Side-chain replacements in a minibinder for ThiS

The target is the thiamine biosynthesis protein ThiS from Bacillota.

Target sequence: MKVQVYPPPFAKLKDLDEDGMLILEAGATLYTVYRRLWIPLALQPLVICNVNYERVKMKTRLRDGDIISFILPLAGG

Starting binder sequence: SEAEIITYQIKRYVAERDAQLEKIARKIEAIDDEEDEEYIRLEKEYDELLKETKATLMAMIRALKAAQ

Predicted starting complex, target first:
Amino acid sequence: MKVQVYPPPFAKLKDLDEDGMLILEAGATLYTVYRRLWIPLALQPLVICNVNYERVKMKTRLRDGDIISFILPLAGG
Amino acid sequence: SEAEIITYQIKRYVAERDAQLEKIARKIEAIDDEEDEEYIRLEKEYDELLKETKATLMAMIRALKAAQ
């Protein structure tokens, strides 16, 4: 299956194609995306991660065509 | 410089905390039943560690900004 990813700036992008699509095995979860893009789990509190505009758990199973967004909120100072 | 020292401390802390969270996450991934008592306990442990991580990282980031 393929998912659209809008990655955070510290992700490794080698597995994304030029359109930002990531190929996943059946049964893949949000946790799988973190590992594929080498995103440290420790940075979760600094980003907002949405699947299809909804905040979800790491164990959330992904579906073909899902949109995964990593948003870095403005620094509050 | 002080800023370089703090940057190194942030990177080291992130790596150490990532390893801790990874151990919990792998245990959570291995449990299929979300009503399992161990699953619920592990999710709570994971969430609590994330809260601590946020507080520590924000403090380190504030110290970095002050050092620049």

All structures and binding outcomes described here come from computation, not measurement.

The first variant makes the binder replacements Y39->G and T53->I, both in the second helix, where Y39 rests against target K59 and T53 against target A42. Computed binding goes up, and this becomes the running best. I53 keeps the A42 contact, G39 has no steady partner, and binder E43 gains a salt bridge to target K57. Isoleucine may suit the nonpolar alanine better than threonine does, though neither replacement is tested alone.

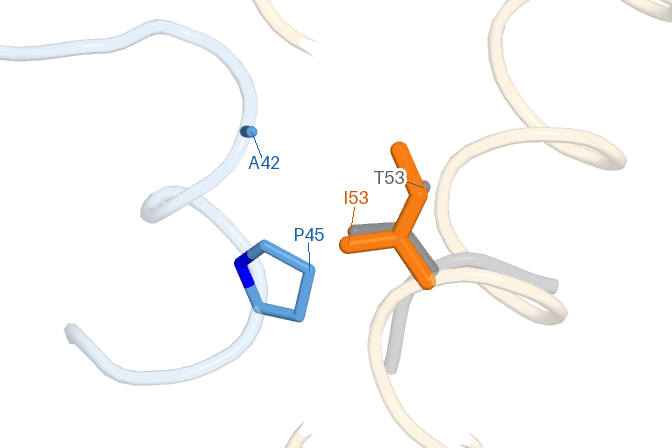
T53->I beside target A42 and P45, with the old side chain gray, the new one orange and target residues blue. Each close-up shows one of several predicted models, with close polar atoms joined by dashes; the text counts only contacts that most of the models share.

In the binder's first helix, V14->Y and E22->F replace a valine touching target P40 and L43 and a glutamate that hydrogen-bonds to target Y31 and pairs with target R35. The variant is expected to be a weaker binder. Y14 keeps the valine's partners, while F22 lies against target R35 and L41 without the polar bonds. Either ring could be responsible.

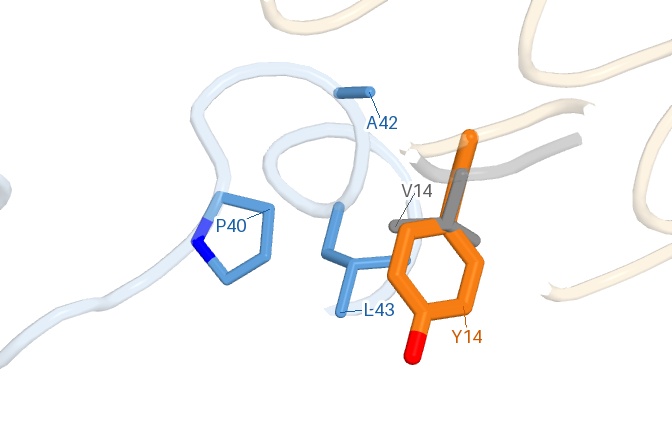
V14->Y beside target P40, A42 and L43.

Q9->K and G39->L change binder residues with no steady target contact. The pair is predicted to be advantageous and is carried forward. K9 stays off the interface, L39 grazes target K59, and the backbones of binder I28 and I31 regain hydrogen bonds to that lysine. Leucine may help seat this region, although K9 could also contribute.

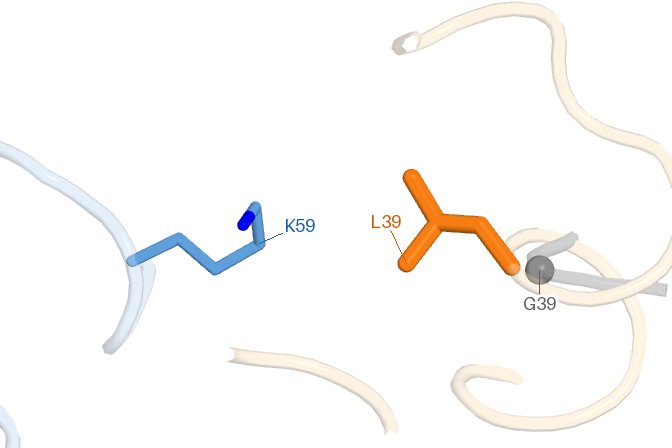
G39->L beside target K59.

D18->M removes a first-helix aspartate that forms a salt bridge with target R35, touches target P40 and hydrogen-bonds to the backbone of target L41. Computed binding goes down sharply. The binder can no longer be placed reliably, so its new contacts are unknown, but methionine cannot reproduce those polar bonds.

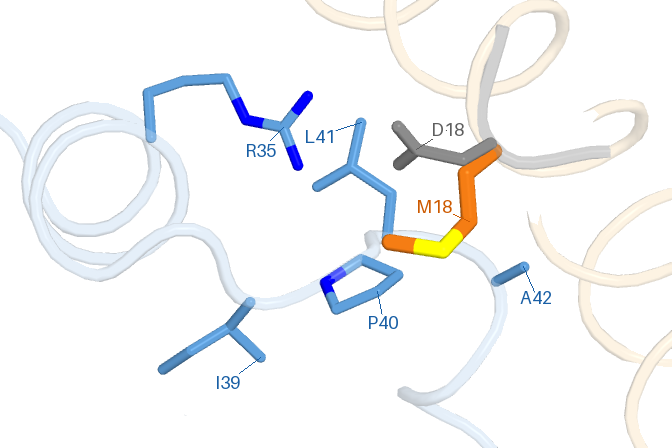
D18->M, overlaid on the running best's pose, with target R35, I39, P40, L41 and A42.

The next variant combines E22->F with E29->W. Binder E22 engages target Y31 and R35, while binder E29 hydrogen-bonds to target T29 and touches target Y31 and K59. Together the replacements are predicted to be harmful. F22 meets target R35 and L41, and W29 retains only Y31. The rings apparently fail to make up for the lost interactions.

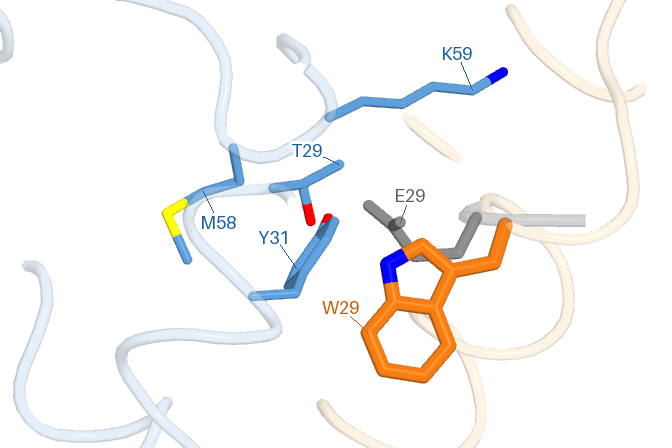
E29->W beside target T29, Y31, M58 and K59.

I28->E and I53->V alter binder isoleucines that lie against target K59 and A42, respectively. This is expected to be a much weaker binder. E28 keeps the backbone hydrogen bond to K59, but neither it nor binder E29 now nestles against that lysine. V53 still reaches A42. Lost nonpolar surface at either position may outweigh any attraction between the new glutamate and the lysine.

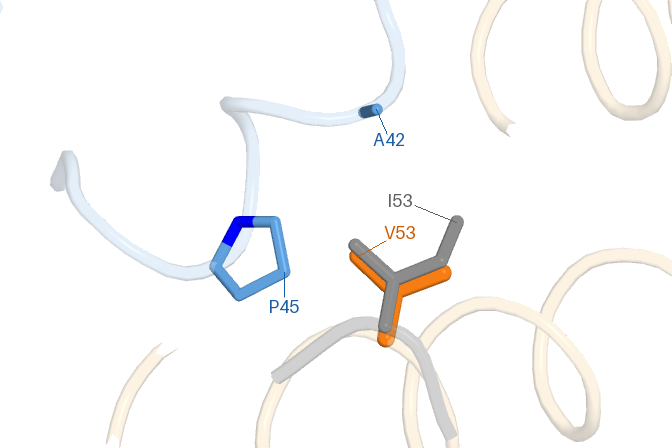
I53->V beside target A42 and P45.

D47->E and K65->A affect second-helix binder residues that lack steady target partners. They are predicted to be tolerated, with no clear gain, so the running best stays. Neither new residue engages the target, which probably explains the indifference.

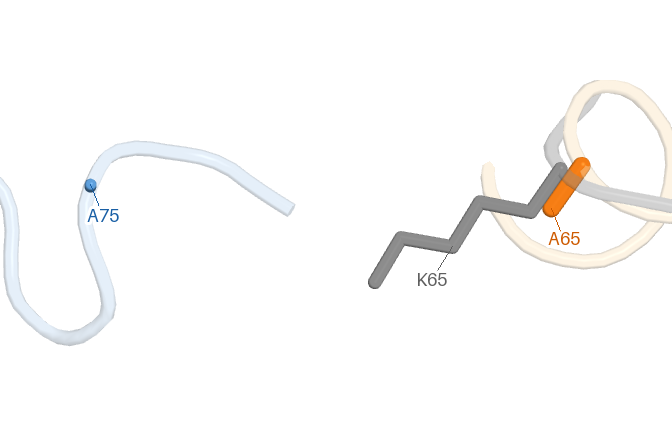
K65->A near target A75.

V14->M lengthens the binder side chain that sits on target P40 and L43. The replacement is predicted to be severely damaging. M14 touches target A42 and L43, leaving P40, and binder I53 loses its own contact with A42. The longer chain seems to intrude where compact valine fits neatly.

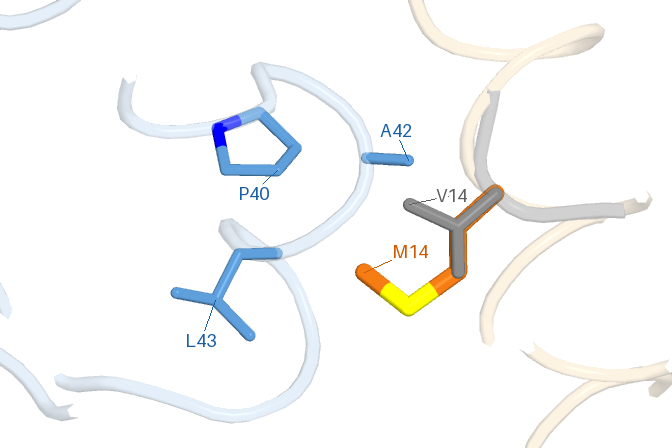
V14->M beside target P40, A42 and L43.

D18->I puts a branched hydrocarbon in place of the binder aspartate that engages target R35, P40 and L41. Computed binding falls steeply, and no dependable model of the complex emerges. Isoleucine's side chain cannot accept a hydrogen bond from the target backbone, a likely cause.

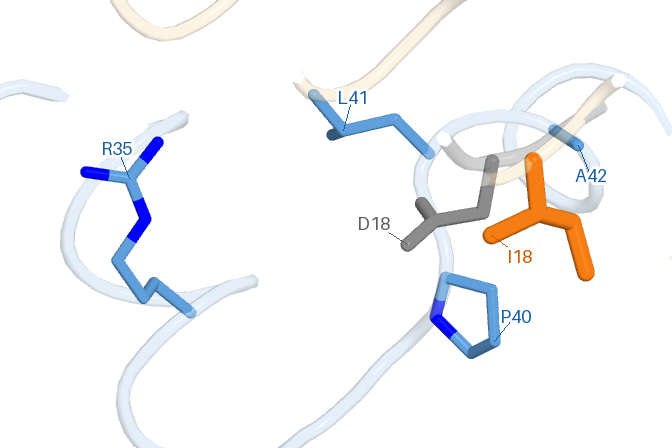
D18->I near target R35, P40, L41 and A42.

K65->R preserves the positive charge of a binder lysine with no steady target contact. It is predicted to be harmless but no better, and is not kept. R65 only brushes L74, G76 and G77 in the target's tail, presumably too lightly to matter.

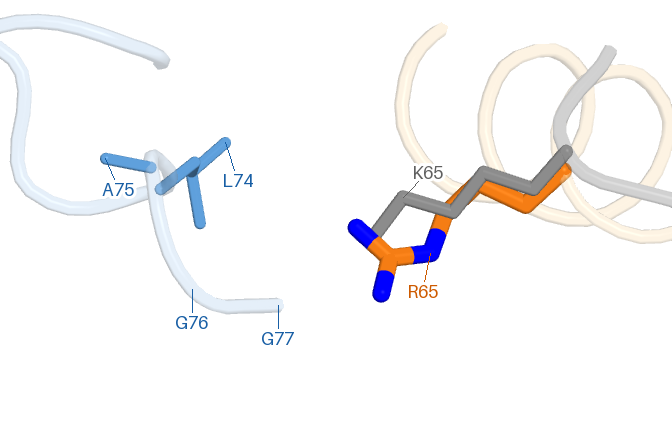
K65->R beside target L74, A75, G76 and G77.

V14->F and L57->F enlarge two binder residues, the first touching target P40 and L43, the second target L46. A far weaker binder is expected. F14 shifts from P40 to target A42, as methionine does, while F57 stays on L46. Binder D18 also loses its salt bridge to target R35. Crowding at either site is plausible.

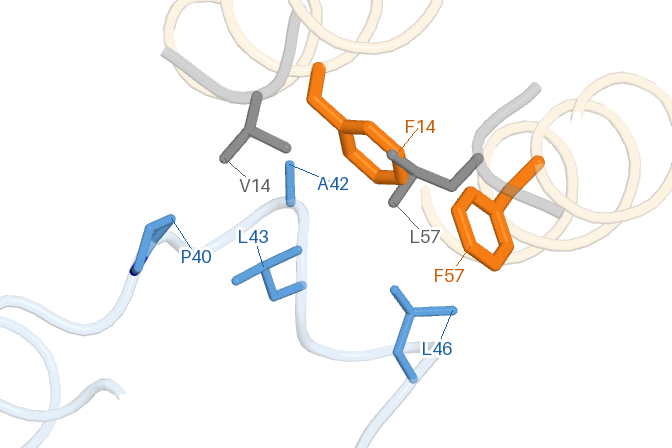
V14->F and L57->F with target P40, A42, L43 and L46.

E22->I removes the binder's polar links from that position to target Y31 and R35, and E43->Y replaces a glutamate that now only skims target K57 and K59. Computed binding is essentially unchanged, and the running best stands. I22 contacts target R35 and L41, and Y43 leans on K57. These contacts may offset the lost polar bonds, which include binder D18's salt bridge, and the approach of binder R26 to the like-charged R35.

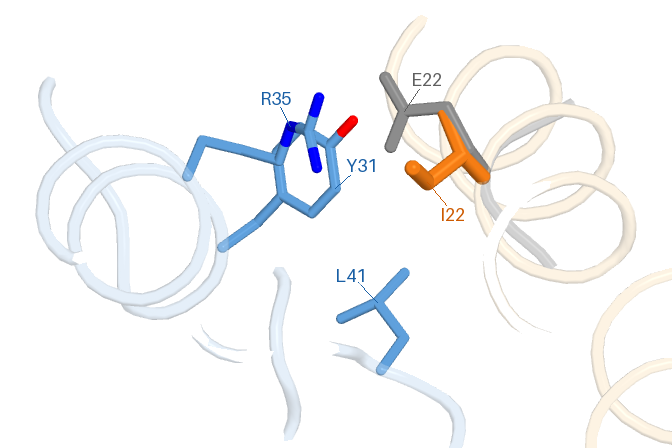
E22->I beside target Y31, R35 and L41.

L57->W puts a large ring where the binder's leucine meets target L46. The change is predicted to be very harmful, even though W57 reaches both L43 and L46 of the target. The contacts do not explain the loss, but tryptophan may be too bulky to sit comfortably.

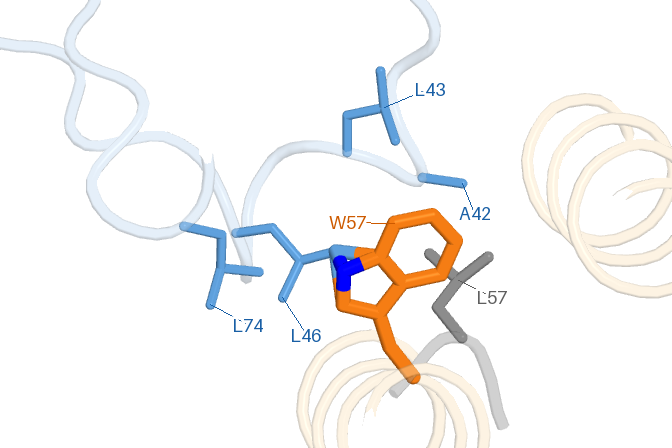
L57->W beside target A42, L43, L46 and L74.

D18->L swaps the binder aspartate facing target R35, P40 and L41 for a nonpolar residue of similar shape. Computed binding drops greatly, and the binder's placement is again uncertain. Taken with methionine and isoleucine, this suggests that the site needs aspartate's polar chemistry.

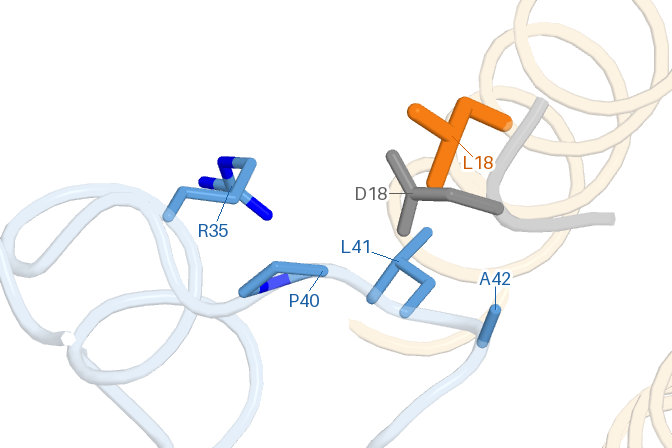
D18->L near target R35, P40, L41 and A42.

E22->M alone replaces the binder glutamate bonded to target Y31 and R35. It is predicted to be helpful and joins the running best. M22 makes only glancing contact with target L41, but its neighbors rearrange: binder I28 and Y46 settle against Y31, and binder E29 takes over from D18 as the salt-bridge partner of R35. The benefit probably comes from this reorganization more than from methionine's own contact.

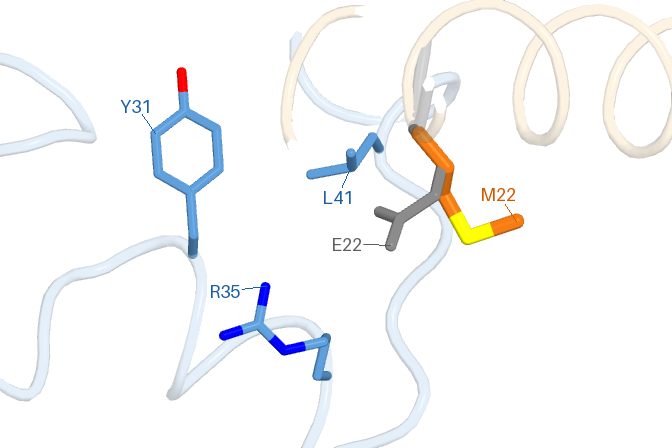
E22->M beside target Y31, R35 and L41.

V14->Q and I28->F change the binder valine on target P40 and L43 and the isoleucine now touching target Y31 and K59. The combination is predicted to be highly damaging. Q14 brings a polar amide to the same nonpolar partners, while F28 trades Y31 for target M58. Binder E29 loses its salt bridge, and binder Y46 leaves Y31. Either replacement could be costly.

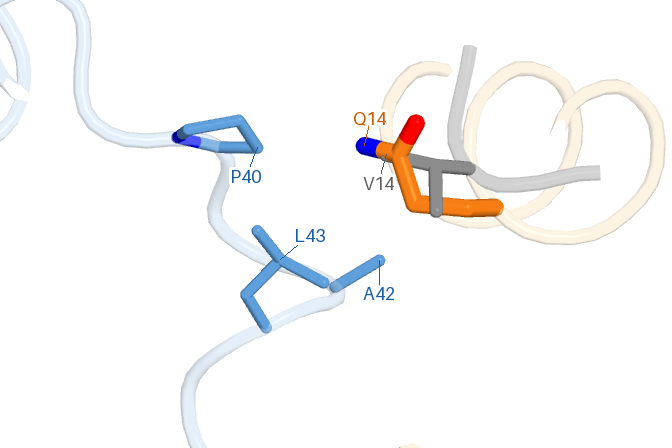
V14->Q beside target P40, A42 and L43.

E29->Q neutralizes the binder glutamate that touches target Y31 and pairs with target R35, while L57->M replaces the leucine on target L46. Computed binding goes far down. Q29 keeps Y31 and hydrogen-bonds to target T29, and M57 keeps L46, but the salt bridge disappears and binder I28 and Y46 both leave Y31. The missing charge may be the cause, though methionine's share cannot be separated.

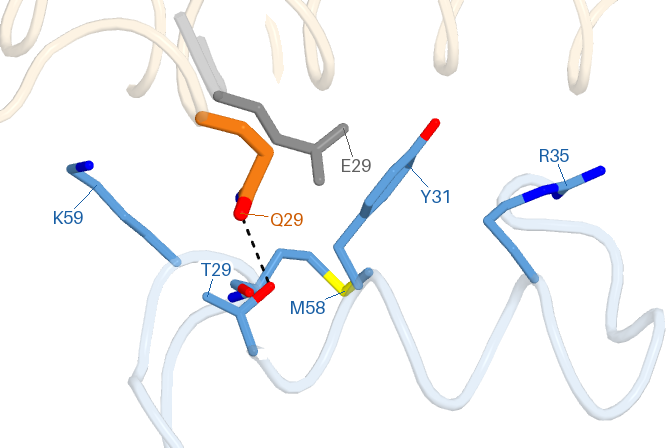
E29->Q beside target T29, Y31, R35, M58 and K59.

V14->L comes with I28->F, again altering the binder's contacts with target P40 and L43 and with target Y31 and K59. This variant is expected to be a weaker binder. L14 moves from P40 to target A42, and F28 again exchanges Y31 for target M58. The penalty is milder than when glutamine accompanies F28, suggesting that position 14 prefers a nonpolar side chain.

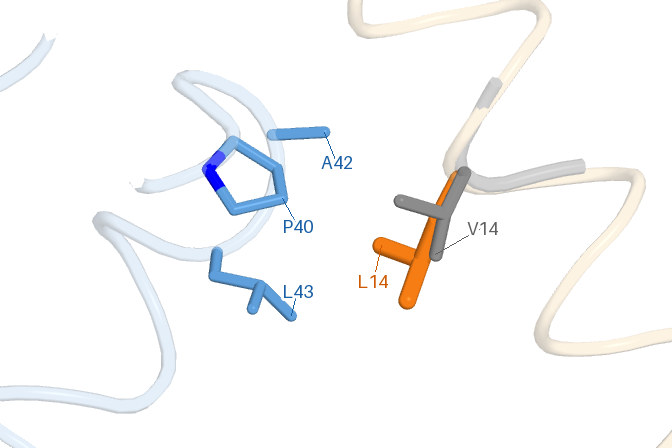
V14->L beside target P40, A42 and L43.

The best design overall carries Q9->K, E22->M, Y39->L and T53->I, and is expected to be a much stronger binder than the start.

Final binder sequence: SEAEIITYKIKRYVAERDAQLMKIARKIEAIDDEEDEELIRLEKEYDELLKEIKATLMAMIRALKAAQ

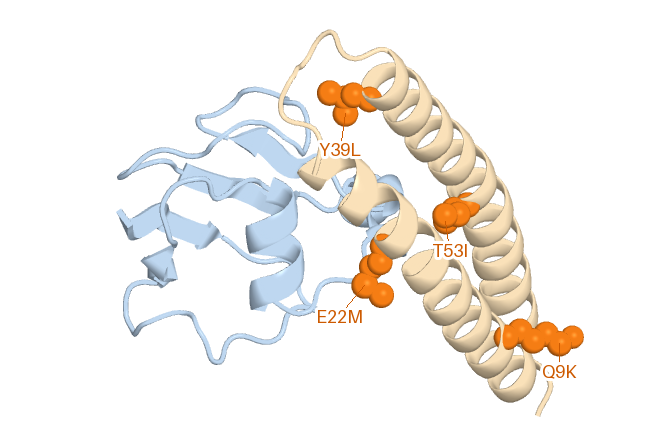
The final complex, with the target pale blue, the binder pale orange and side chains that differ from the start as orange spheres.

The predictions favor a binder that covers the target's nonpolar stretch from P40 to L46 with modestly sized aliphatic side chains: V14, L21, L50, L57 and I61. Every variant that enlarges V14 or replaces L57 fares worse. Within this patch, binder D18 is best left as aspartate, probably for its hydrogen bond to the target L41 backbone, since its salt bridge is absent from the best design.

Around target Y31, R35 and K59, the predictions favor binder I28, a negative charge at 29, leucine at 39 and methionine over glutamate at 22, with binder Y46 spanning target Y31 and Q44 and the binder I31 backbone holding K59. Support for positions 28, 29 and 39 comes from paired replacements and is less certain. Binder positions 47 and 65 appear permissive. The things to avoid are nonpolar residues at 18, added bulk at 14 or 57, and changes that pull the binder's side chains away from target Y31 without bringing others in.